# Fitting an antibody to ribosomal protein L25

The starting design is an antibody Fv modelled against 60S ribosomal protein L25 from Opisthokonta. Its heavy chain sits mainly over the target's C-terminal helix and tail, while its light chain covers the N-terminal segment and a neighbouring hydrophobic patch. All structures here are computed, and the effect of each substitution is inferred from a predicted interface rather than measured.

Target sequence: MDAYKVIVSPIASETAMKKVEDGNILVFQVDIKANKNQIKSAVKELYEVDVQYVHTLVRPNGTKKAYIRLTADHDALDVANRIGYI

Starting design: VH: QVQLQQSGPRLVRPSQTLSLTCAISGDSISSYIQFWSWIRQSPSRGLEWLGRTSYHSSWRNDYAVSVKSRITVNPDTSRNQFTLQLNSVTPEDTALYYCARRDVSSGRYSGNVFGYWGQGTLVTVSS VL: QSALTQPASVSGSPGQSITISCTGTSSDKGRVFNVNWYQQHPDKAPKVLLYEDSKRLSGVSSRFSGSKSGNTASLTISGLQAEDQADYHCSSVTIRGQYVFGGGTKLTVL

Modelled complex:
Amino acid sequence: MDAYKVIVSPIASETAMKKVEDGNILVFQVDIKANKNQIKSAVKELYEVDVQYVHTLVRPNGTKKAYIRLTADHDALDVANRIGYI
Amino acid sequence: QVQLQQSGPRLVRPSQTLSLTCAISGDSISSYIQFWSWIRQSPSRGLEWLGRTSYHSSWRNDYAVSVKSRITVNPDTSRNQFTLQLNSVTPEDTALYYCARRDVSSGRYSGNVFGYWGQGTLVTVSS
Amino acid sequence: QSALTQPASVSGSPGQSITISCTGTSSDKGRVFNVNWYQQHPDKAPKVLLYEDSKRLSGVSSRFSGSKSGNTASLTISGLQAEDQADYHCSSVTIRGQYVFGGGTKLTVL
């Protein structure tokens, strides 16, 4: 699956931004059909970072949310700044 | 009040480097979460974001794909300013150039909107 | 070549409502999220009207409203006034952090 199809948009909420700052975790809406390996690969391709883990859930509105923790040698806040998320 | 004051030459010859300076008052260039950007406007291309510099632990630059091979944006913390250098210009680089800062007045995480703009510098590239 | 498409011009008479569209393409760089809207009068820098699709910056008249449906954002100006005659630009950011503007829309008040 194309990385630009997998990653739909950033999720900009106060809770999500605390995860970026405190947890080294990016928070995105992703394609509903995307699995964790596809999400990990897309993030590595788009942002040139290594991913420690991916957790997903489906929100009540039917969209998939992904929590993507980066490895310690990468900074989620840098990625968030680069995409204008904060 | 945040203000952005531009300076630099208005006429540049083809193949030379376009250089502009944006001086910042009312804010620090090292402010966290701030994007210090250059944007240009021409009748044929409309508004075009060219690139930015930002500070988080270290300086980072992000450039528009269309100019990435020719552009440099440099922060100068001692003078509280940032510069644009665009190499190897052609007449297609003739435009009104703005510096701009991201607006955070609606909240820390309020988005990607440019609320503060310099006065603009019309740069003509011709022989 | 812009990832965001706007009509080149729109017109309306005083008191009418008008809508300006901003549509992302289906390409990998054309998705529309957190759209911003700017008003630009001649010889002036653009001024923020709306951010995050529909939120008004402080001091912006409630005559300006925004919405988004699918891949299209819209700016609506109600109760059109002569001073609304200006250029209007939408903007967004791609997933790779490329800031993009629409081509701009010239509003003429008749």
């Amino acid at each position: 699956m194309d990385a630009y199809k997998v990653i739909v948009s950033p999720i900009a909420s106060e809770t999500a931004m605390k995860k970026v700052e405190d947890g080294n975790i990016l928070v995105f809406q992703v394609d509903i059909k995307a699995n964790k390996n596809q999400i990990k690969s897309a993030v590595k391709e788009l942002y040139e970072v290594d991913v420690q883990y991916v957790h997903t859930l489906v929100r009540p509105n039917g969209t998939k949310k992904a929590y993507i923790r980066l490895t310690a040698d990468h900074d989620a806040l840098d990625v968030a700044n680069r995409i204008g998320y904060i | 009040q945040v203000q952005l004051q531009q300076s630099g030459p208005r006429l540049v010859r083809p193949s030379q480097t376009l250089s502009l300076t944006c001086a910042i008052s009312g804010d620090s260039i090292s402010s966290y979460i701030q994007f210090w950007s250059w944007i240009r406007q021409s009748p044929s291309r409309g508004l075009e974001w060219l690139g930015r510099t930002s500070y988080h632990s270290s300086w980072r630059n992000d450039y528009a794909v269309s100019v990435k091979s020719r552009i440099t944006v440099n922060p100068d913390t001692s003078r509280n300013q940032f510069t644009l250098q665009l190499n190897s210009v052609t007449p297609e680089d003739t435009a009104l150039y703005y510096c701009a800062r991201r607006d955070v007045s609606s909240g820390r995480y309020s988005g990607n909107v440019f609320g503060y703009w310099g006065q603009g510098t019309l740069v003509t590239v011709s022989s | 070549q812009s990832a965001l498409t706007q009509p080149a011009s729109v017109s309306g008479s005083p008191g009418q409502s008008i809508t300006i569209s901003c549509t992302g393409t289906s390409s990998d760089k054309g998705r529309v999220f957190n759209v911003n809207w700017y008003q630009q009068h001649p010889d002036k820098a653009p001024k923020v009207l709306l951010y995050e699709d529909s939120k008004r910056l402080s001091g912006v008249s409630s005559r300006f409203s925004g919405s988004k449906s699918g891949n299209t954002a819209s700016l609506t100006i109600s109760g059109l006034q002569a001073e609304d005659q200006a250029d209007y630009h939408c903007s967004s950011v791609t997933i790779r952090g490329q800031y993009v503007f629409g081509g701009g829309t010239k509003l003429t008040v008749l």

Numbering runs sequentially along each chain, without a standard antibody scheme. Heavy-chain Arg52 hydrogen-bonds to the backbone of target Asn81 and Arg82, and light-chain Arg31 to that of target Tyr4, Ile7 and Val8. Each trial modifies the best design so far, called the parent sequence, and is compared with it.

## 1. What happens with proline in place of heavy-chain His56, and tyrosine in place of both heavy-chain Arg102 and light-chain Ile95?

The modelled interface deteriorates, and the parent sequence stays. In the parent, the histidine hydrogen-bonds to target Asp75, the arginine bonds to the backbone of target Ile86, and the isoleucine rests against target Ile7 and Tyr47. Proline cannot reproduce the histidine's bond, but the variant cannot be placed reliably, and no single substitution can be blamed.

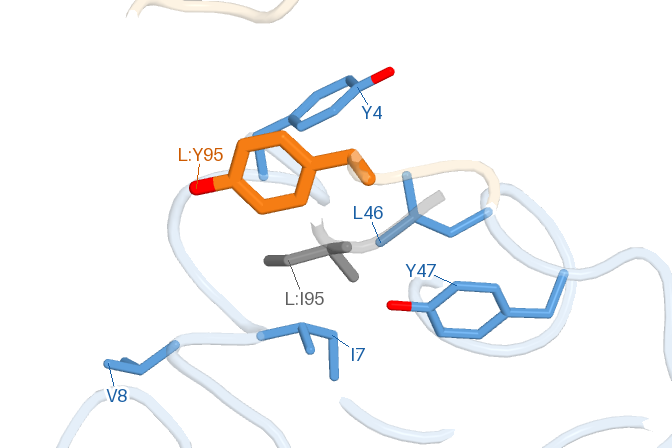
Tyrosine (new, orange) in place of light-chain Ile95 (old, gray), with target Tyr4, Ile7 and Tyr47 (blue). The close-ups each come from a single predicted structure, whose polar contacts are dashed; the discussion ignores those that don't recur across predictions.

## 2. What does phenylalanine in place of heavy-chain Tyr109 do?

Predicted affinity is about the same, so tyrosine remains. In this CDR-H3 position, tyrosine lies against target Met17 and Ile86 and hydrogen-bonds to target Glu21. Phenylalanine lacks the hydroxyl and settles along target Ala12, Ser13, Glu14 and Met17. The new packing may offset the lost bond.

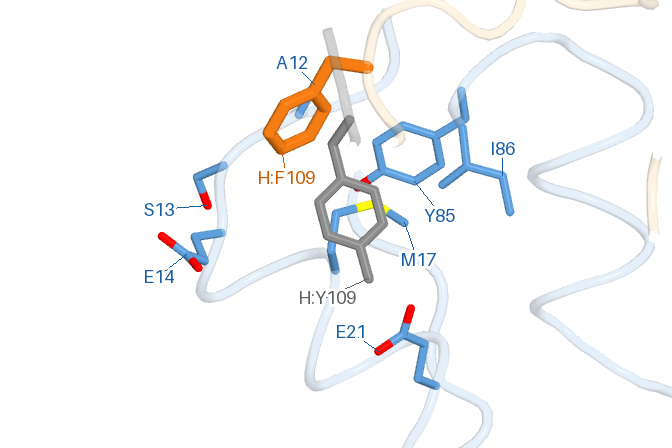
Phenylalanine in place of heavy-chain Tyr109, with target Glu14, Met17, Glu21 and Ile86.

## 3. How does alanine fare in place of light-chain Val93?

It is predicted to weaken binding and is dropped. The valine, in CDR-L3, meets target Ile83. Alanine may be too short to keep that hydrophobic contact, although the variant's pose is too uncertain to confirm this.

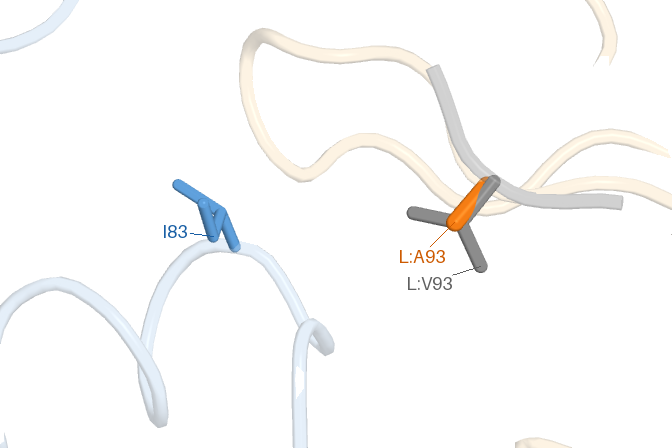
Alanine in place of light-chain Val93, with target Ile83.

## 4. What follows from glutamate in place of heavy-chain Ser105 and tyrosine in place of heavy-chain Arg108?

Predicted binding hardly changes, and neither substitution is kept. The arginine's salt bridge to target Glu21 disappears, and the tyrosine finds no lasting partner. Neither serine nor glutamate engages the target consistently. The salt bridge therefore seems dispensable here.

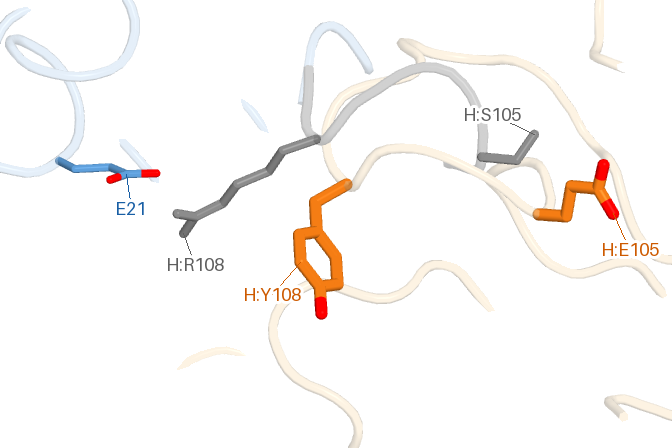
Glutamate and tyrosine in place of heavy-chain Ser105 and Arg108, with target Glu21.

## 5. What about tyrosine in place of heavy-chain Ile33 and serine in place of heavy-chain Phe35?

The modelled interface improves, and this CDR-H1 variant becomes the parent sequence. The isoleucine only grazes target Asn81 and Ile86, whereas tyrosine rests on that Ile86 and hydrogen-bonds to target Glu21. Serine gives up the phenylalanine's packing against target Asn81 and Gly84. Elsewhere, heavy-chain Tyr32 reaches target Leu77, and light-chain Asp28 leaves target Tyr4. Either the new contacts or the removal of a bulky ring could account for the gain.

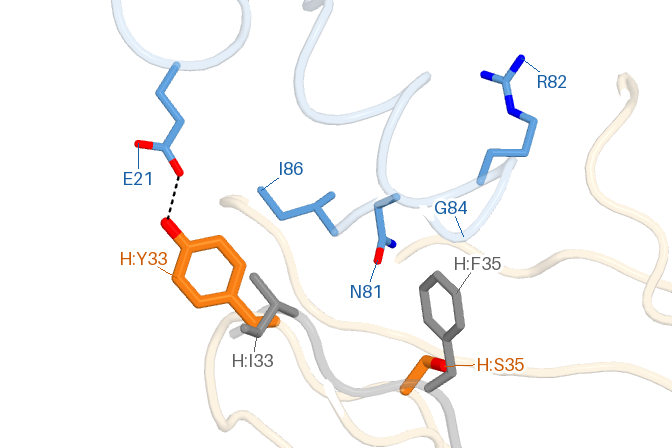
Tyrosine and serine in place of heavy-chain Ile33 and Phe35, with target Glu21, Asn81, Gly84 and Ile86.

## 6. What comes of methionine in place of heavy-chain His56, leucine in place of heavy-chain Ser110 and isoleucine in place of light-chain Arg31?

The variant is a comparable predicted binder, so the parent sequence stands. Methionine keeps the histidine's contact with target Leu77 and adds target Asn81, while leucine loses the serine's faint touch on target Gly84 and Tyr85. Isoleucine cannot supply the arginine's hydrogen bonds to the target's N-terminal backbone. A new salt bridge between heavy-chain Arg108 and target Glu14 may help compensate.

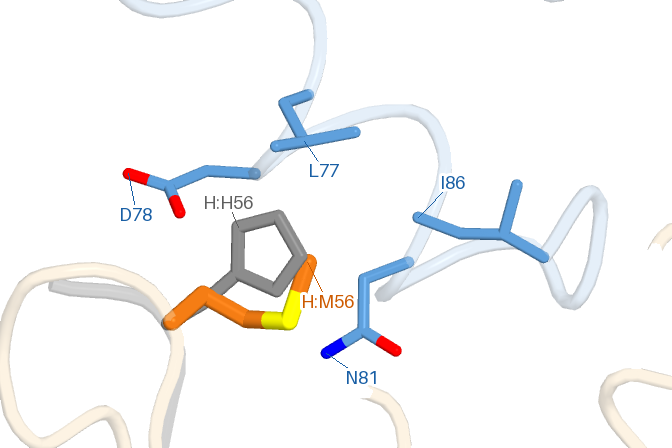
Methionine in place of heavy-chain His56, with target Leu77 and Asn81.

## 7. What does tyrosine do in place of heavy-chain Arg52, heavy-chain Arg108 and light-chain Gly30 together?

Predicted affinity is higher, and all three substitutions are carried forward. Heavy-chain Tyr108 lies against target Glu14 and Met17, replacing an arginine that in this parent bonds to the backbone of target Ala12. Heavy-chain Tyr52 only brushes target Arg82, but light-chain Tyr99 takes over hydrogen bonding to that residue's backbone. Light-chain Tyr30, like the glycine, has no stable contact. Less positive charge beside target Arg82 may help, though the effects cannot be separated.

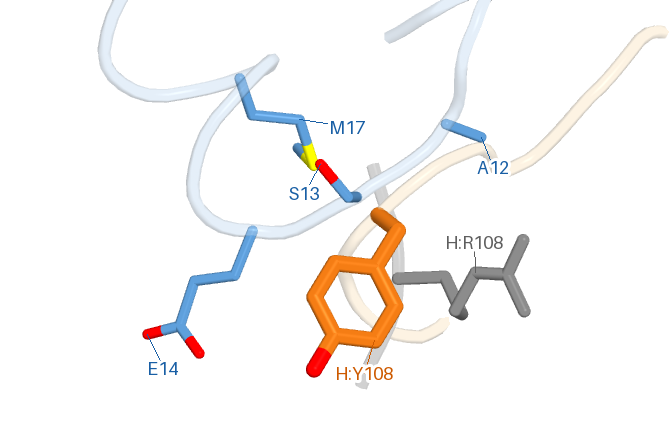
Tyrosine in place of heavy-chain Arg108, with target Ala12, Glu14 and Met17.

## 8. What happens with glycine in place of heavy-chain Tyr109, alanine in place of light-chain Thr94 and isoleucine in place of light-chain Gly97?

This is a far poorer predicted binder and is discarded. The tyrosine's packing against target Ala12, Gly84 and Tyr85 almost vanishes, and both light-chain positions lose their glancing contact with target Ile83. Nearby, light-chain Arg96 and Tyr99 lose hydrogen bonds to the backbone of target Leu46 and Arg82, respectively. A branched side chain replacing a flexible glycine may distort CDR-L3.

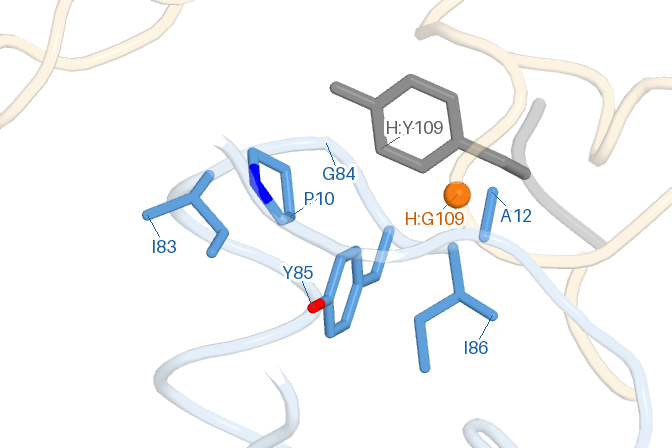
Glycine in place of heavy-chain Tyr109, with target Ala12, Gly84 and Tyr85.

## 9. How does isoleucine fare in place of heavy-chain Tyr33?

This reversion is predicted to strengthen binding and enters the parent sequence. The tyrosine now leans on target Leu77 and Ile86, and isoleucine keeps only the latter. Hydrogen bonds appear elsewhere: heavy-chain His56 to target Asp75, heavy-chain Arg102 to target Asn81, and light-chain Asn34 to target Tyr85. The smaller residue may let its neighbours settle. This hints that the serine drove trial 5, although the surrounding sequence has since changed.

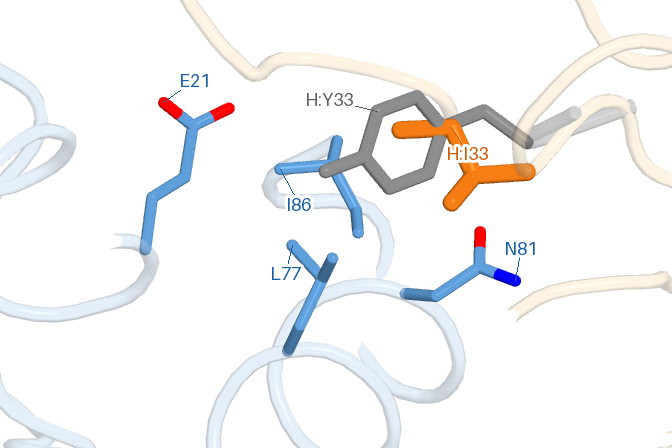
Isoleucine in place of heavy-chain Tyr33, with target Leu77, Asn81 and Ile86.

## 10. What follows from arginine in place of heavy-chain Gly107 and glycine in place of heavy-chain Tyr109?

The pair is predicted to improve binding and is kept. Arginine just reaches target Glu14 from a position with no previous lasting contact, while the tyrosine's packing against target Met17, Tyr85 and Ile86 is lost. Light-chain Arg31 gains contact with target Val8, but the contacts do not readily explain the result. The same tyrosine removal occurs in trial 8, which points suspicion at the light-chain substitutions there.

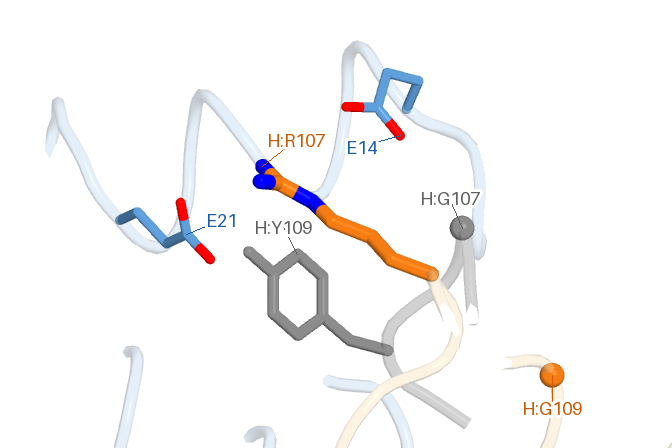
Arginine and glycine in place of heavy-chain Gly107 and Tyr109, with target Glu14 and Glu21 and the earlier binder laid onto the variant's pose.

## 11. What about valine in place of light-chain Lys29 and glutamine in place of light-chain Gly97?

Predicted affinity is much lower, and the parent sequence stays. The lysine lies against target Tyr4, and the glycine skims target Arg82 and Ile83. The variant has no dependable pose to inspect. As in trial 8, a large loss accompanies replacement of this glycine, suggesting that the loop needs its small size or flexibility, though neither trial isolates it.

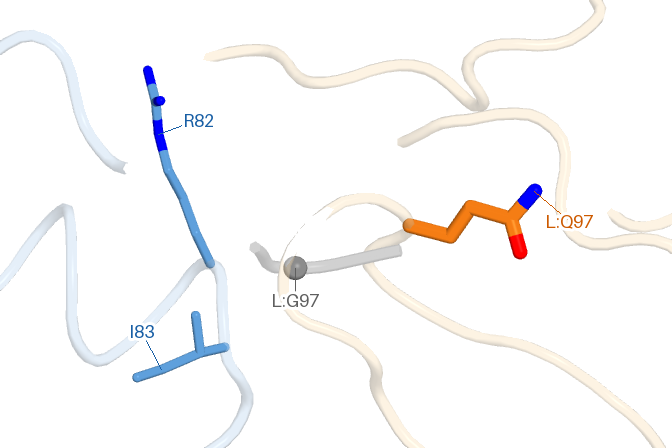
Glutamine in place of light-chain Gly97, with target Arg82 and Ile83 and the variant laid onto the earlier design's pose.

## 12. What comes of tryptophan in place of heavy-chain Val104 and tyrosine in place of light-chain Asp28?

The modelled interface is about as good as before, and neither substitution is adopted. Tryptophan meets target Ile86 just as valine does. Tyrosine removes a negative charge near target Asp2 and extends packing from target Tyr4 to Lys5, but light-chain Arg31 loses its bond to the backbone of target Ile7. Gains and losses may cancel.

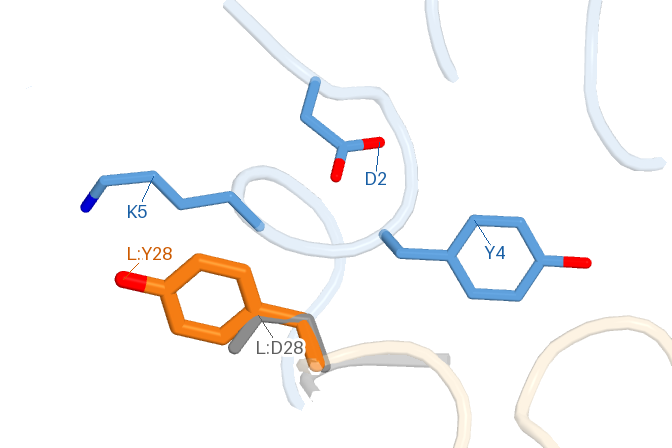
Tyrosine in place of light-chain Asp28, with target Asp2, Tyr4 and Lys5.

## 13. What happens with arginine in place of heavy-chain Tyr52, serine in place of heavy-chain Arg60 and threonine in place of light-chain Asn34?

The combination is predicted to impair binding severely and is rejected. Serine forfeits the salt bridges to target Asp75 and Asp78. The restored arginine bonds to the backbone of target Arg82 again, while light-chain Tyr99 loses its bonds to the backbone of target Arg82 and Gly84. Neither asparagine nor threonine holds a contact. Leaving the acidic patch without its positive partner is a plausible cause, as is displacing light-chain Tyr99.

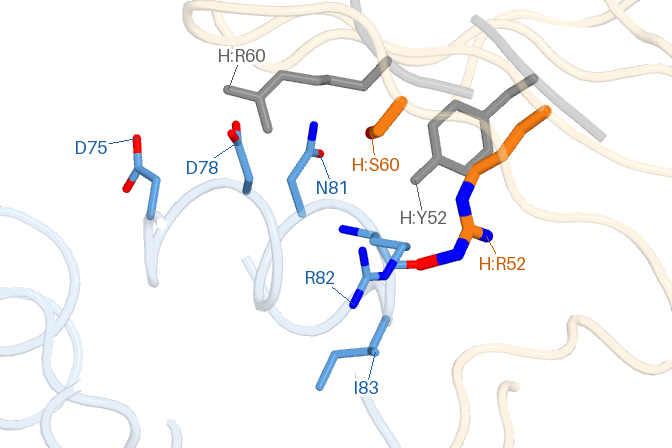
Arginine and serine in place of heavy-chain Tyr52 and Arg60, with target Asp75, Asp78 and Arg82.

## 14. What does glutamine in place of light-chain Arg96 do?

Predicted affinity holds roughly level, so arginine stays. Glutamine loses the salt bridge to target Glu48 but preserves packing against target Tyr4 and the bond to the backbone of target Leu46. It also hydrogen-bonds to that tyrosine and leans on that leucine. Reach and polarity appear to matter more here than charge.

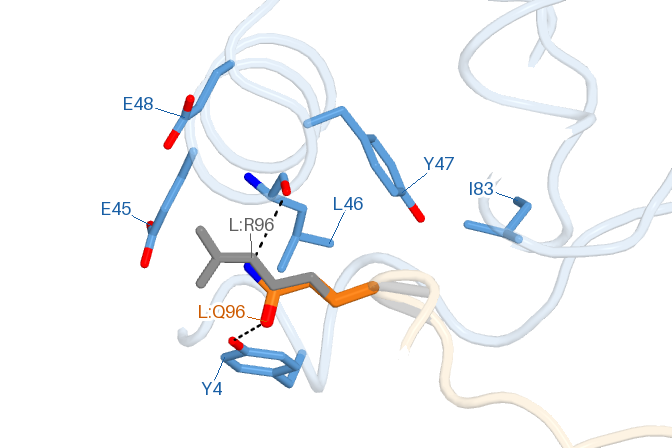
Glutamine in place of light-chain Arg96, with target Tyr4, Leu46 and Glu48.

## 15. How do lysine in place of heavy-chain Arg60 and phenylalanine in place of heavy-chain Ser105 fare?

Predicted binding is essentially unchanged, and the parent sequence is retained. Lysine keeps the salt bridge to target Asp78 but not to target Asp75, and heavy-chain His56 shifts its hydrogen bond to the same Asp78. Phenylalanine loses the serine's slight contact with target Ile86. Set beside trial 13, this suggests that either long, positive side chain can serve the acidic patch.

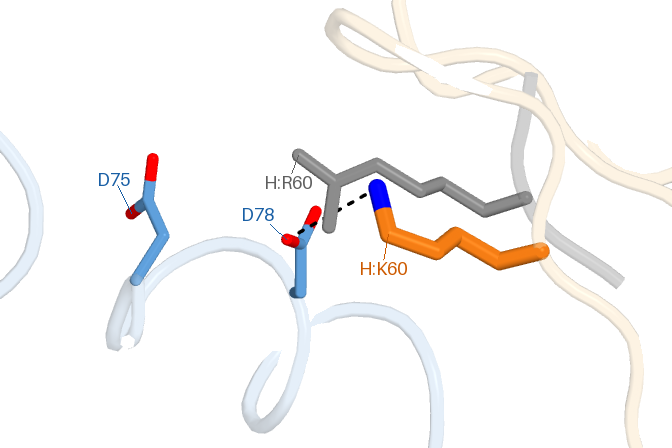
Lysine in place of heavy-chain Arg60, with target Asp75 and Asp78.

## What this target wants from a binder

The best design comes from trial 10. It is a far better predicted binder than the start, with a confidently modelled interface. Its heavy chain has serine in place of Phe35, tyrosine in place of Arg52 and Arg108, arginine in place of Gly107 and glycine in place of Tyr109. Its light chain has tyrosine in place of Gly30.

Final design: VH: QVQLQQSGPRLVRPSQTLSLTCAISGDSISSYIQSWSWIRQSPSRGLEWLGYTSYHSSWRNDYAVSVKSRITVNPDTSRNQFTLQLNSVTPEDTALYYCARRDVSSRYGSGNVFGYWGQGTLVTVSS VL: QSALTQPASVSGSPGQSITISCTGTSSDKYRVFNVNWYQQHPDKAPKVLLYEDSKRLSGVSSRFSGSKSGNTASLTISGLQAEDQADYHCSSVTIRGQYVFGGGTKLTVL

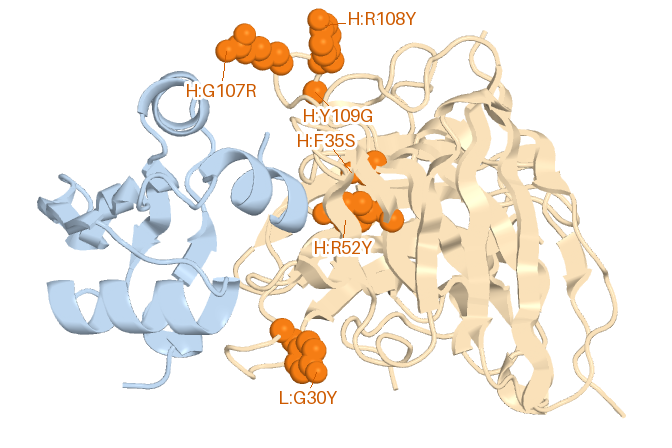
The final complex, with the target pale blue, the binder pale orange and side chains that differ from the start as orange spheres.

On the light chain, the predictions favor branched hydrophobic residues in CDR-L3: light-chain Val93 against target Ile83, and light-chain Ile95 among target Tyr4, Ile7, Pro10 and Phe28. Light-chain position 96 suits a long polar residue, charged or neutral. Light-chain Tyr99 and Arg31 hydrogen-bond to the target's backbone, although the arginine appears replaceable in one combination.

On the heavy chain, they favor a positive residue at position 60 facing target Asp75 and Asp78, with heavy-chain His56 and Arg102 hydrogen-bonding nearby. Modest hydrophobic residues, heavy-chain Ile33 and Val104, suffice against target Ile86. A small residue at heavy-chain position 35 and tyrosines at heavy-chain positions 52 and 108 are supported only as parts of combinations.

The predictions argue against shrinking light-chain Val93 to alanine or keeping tyrosine at heavy-chain position 33. With less certainty, because other substitutions accompany them, they also discourage replacing light-chain Gly97 or removing the charge at heavy-chain position 60.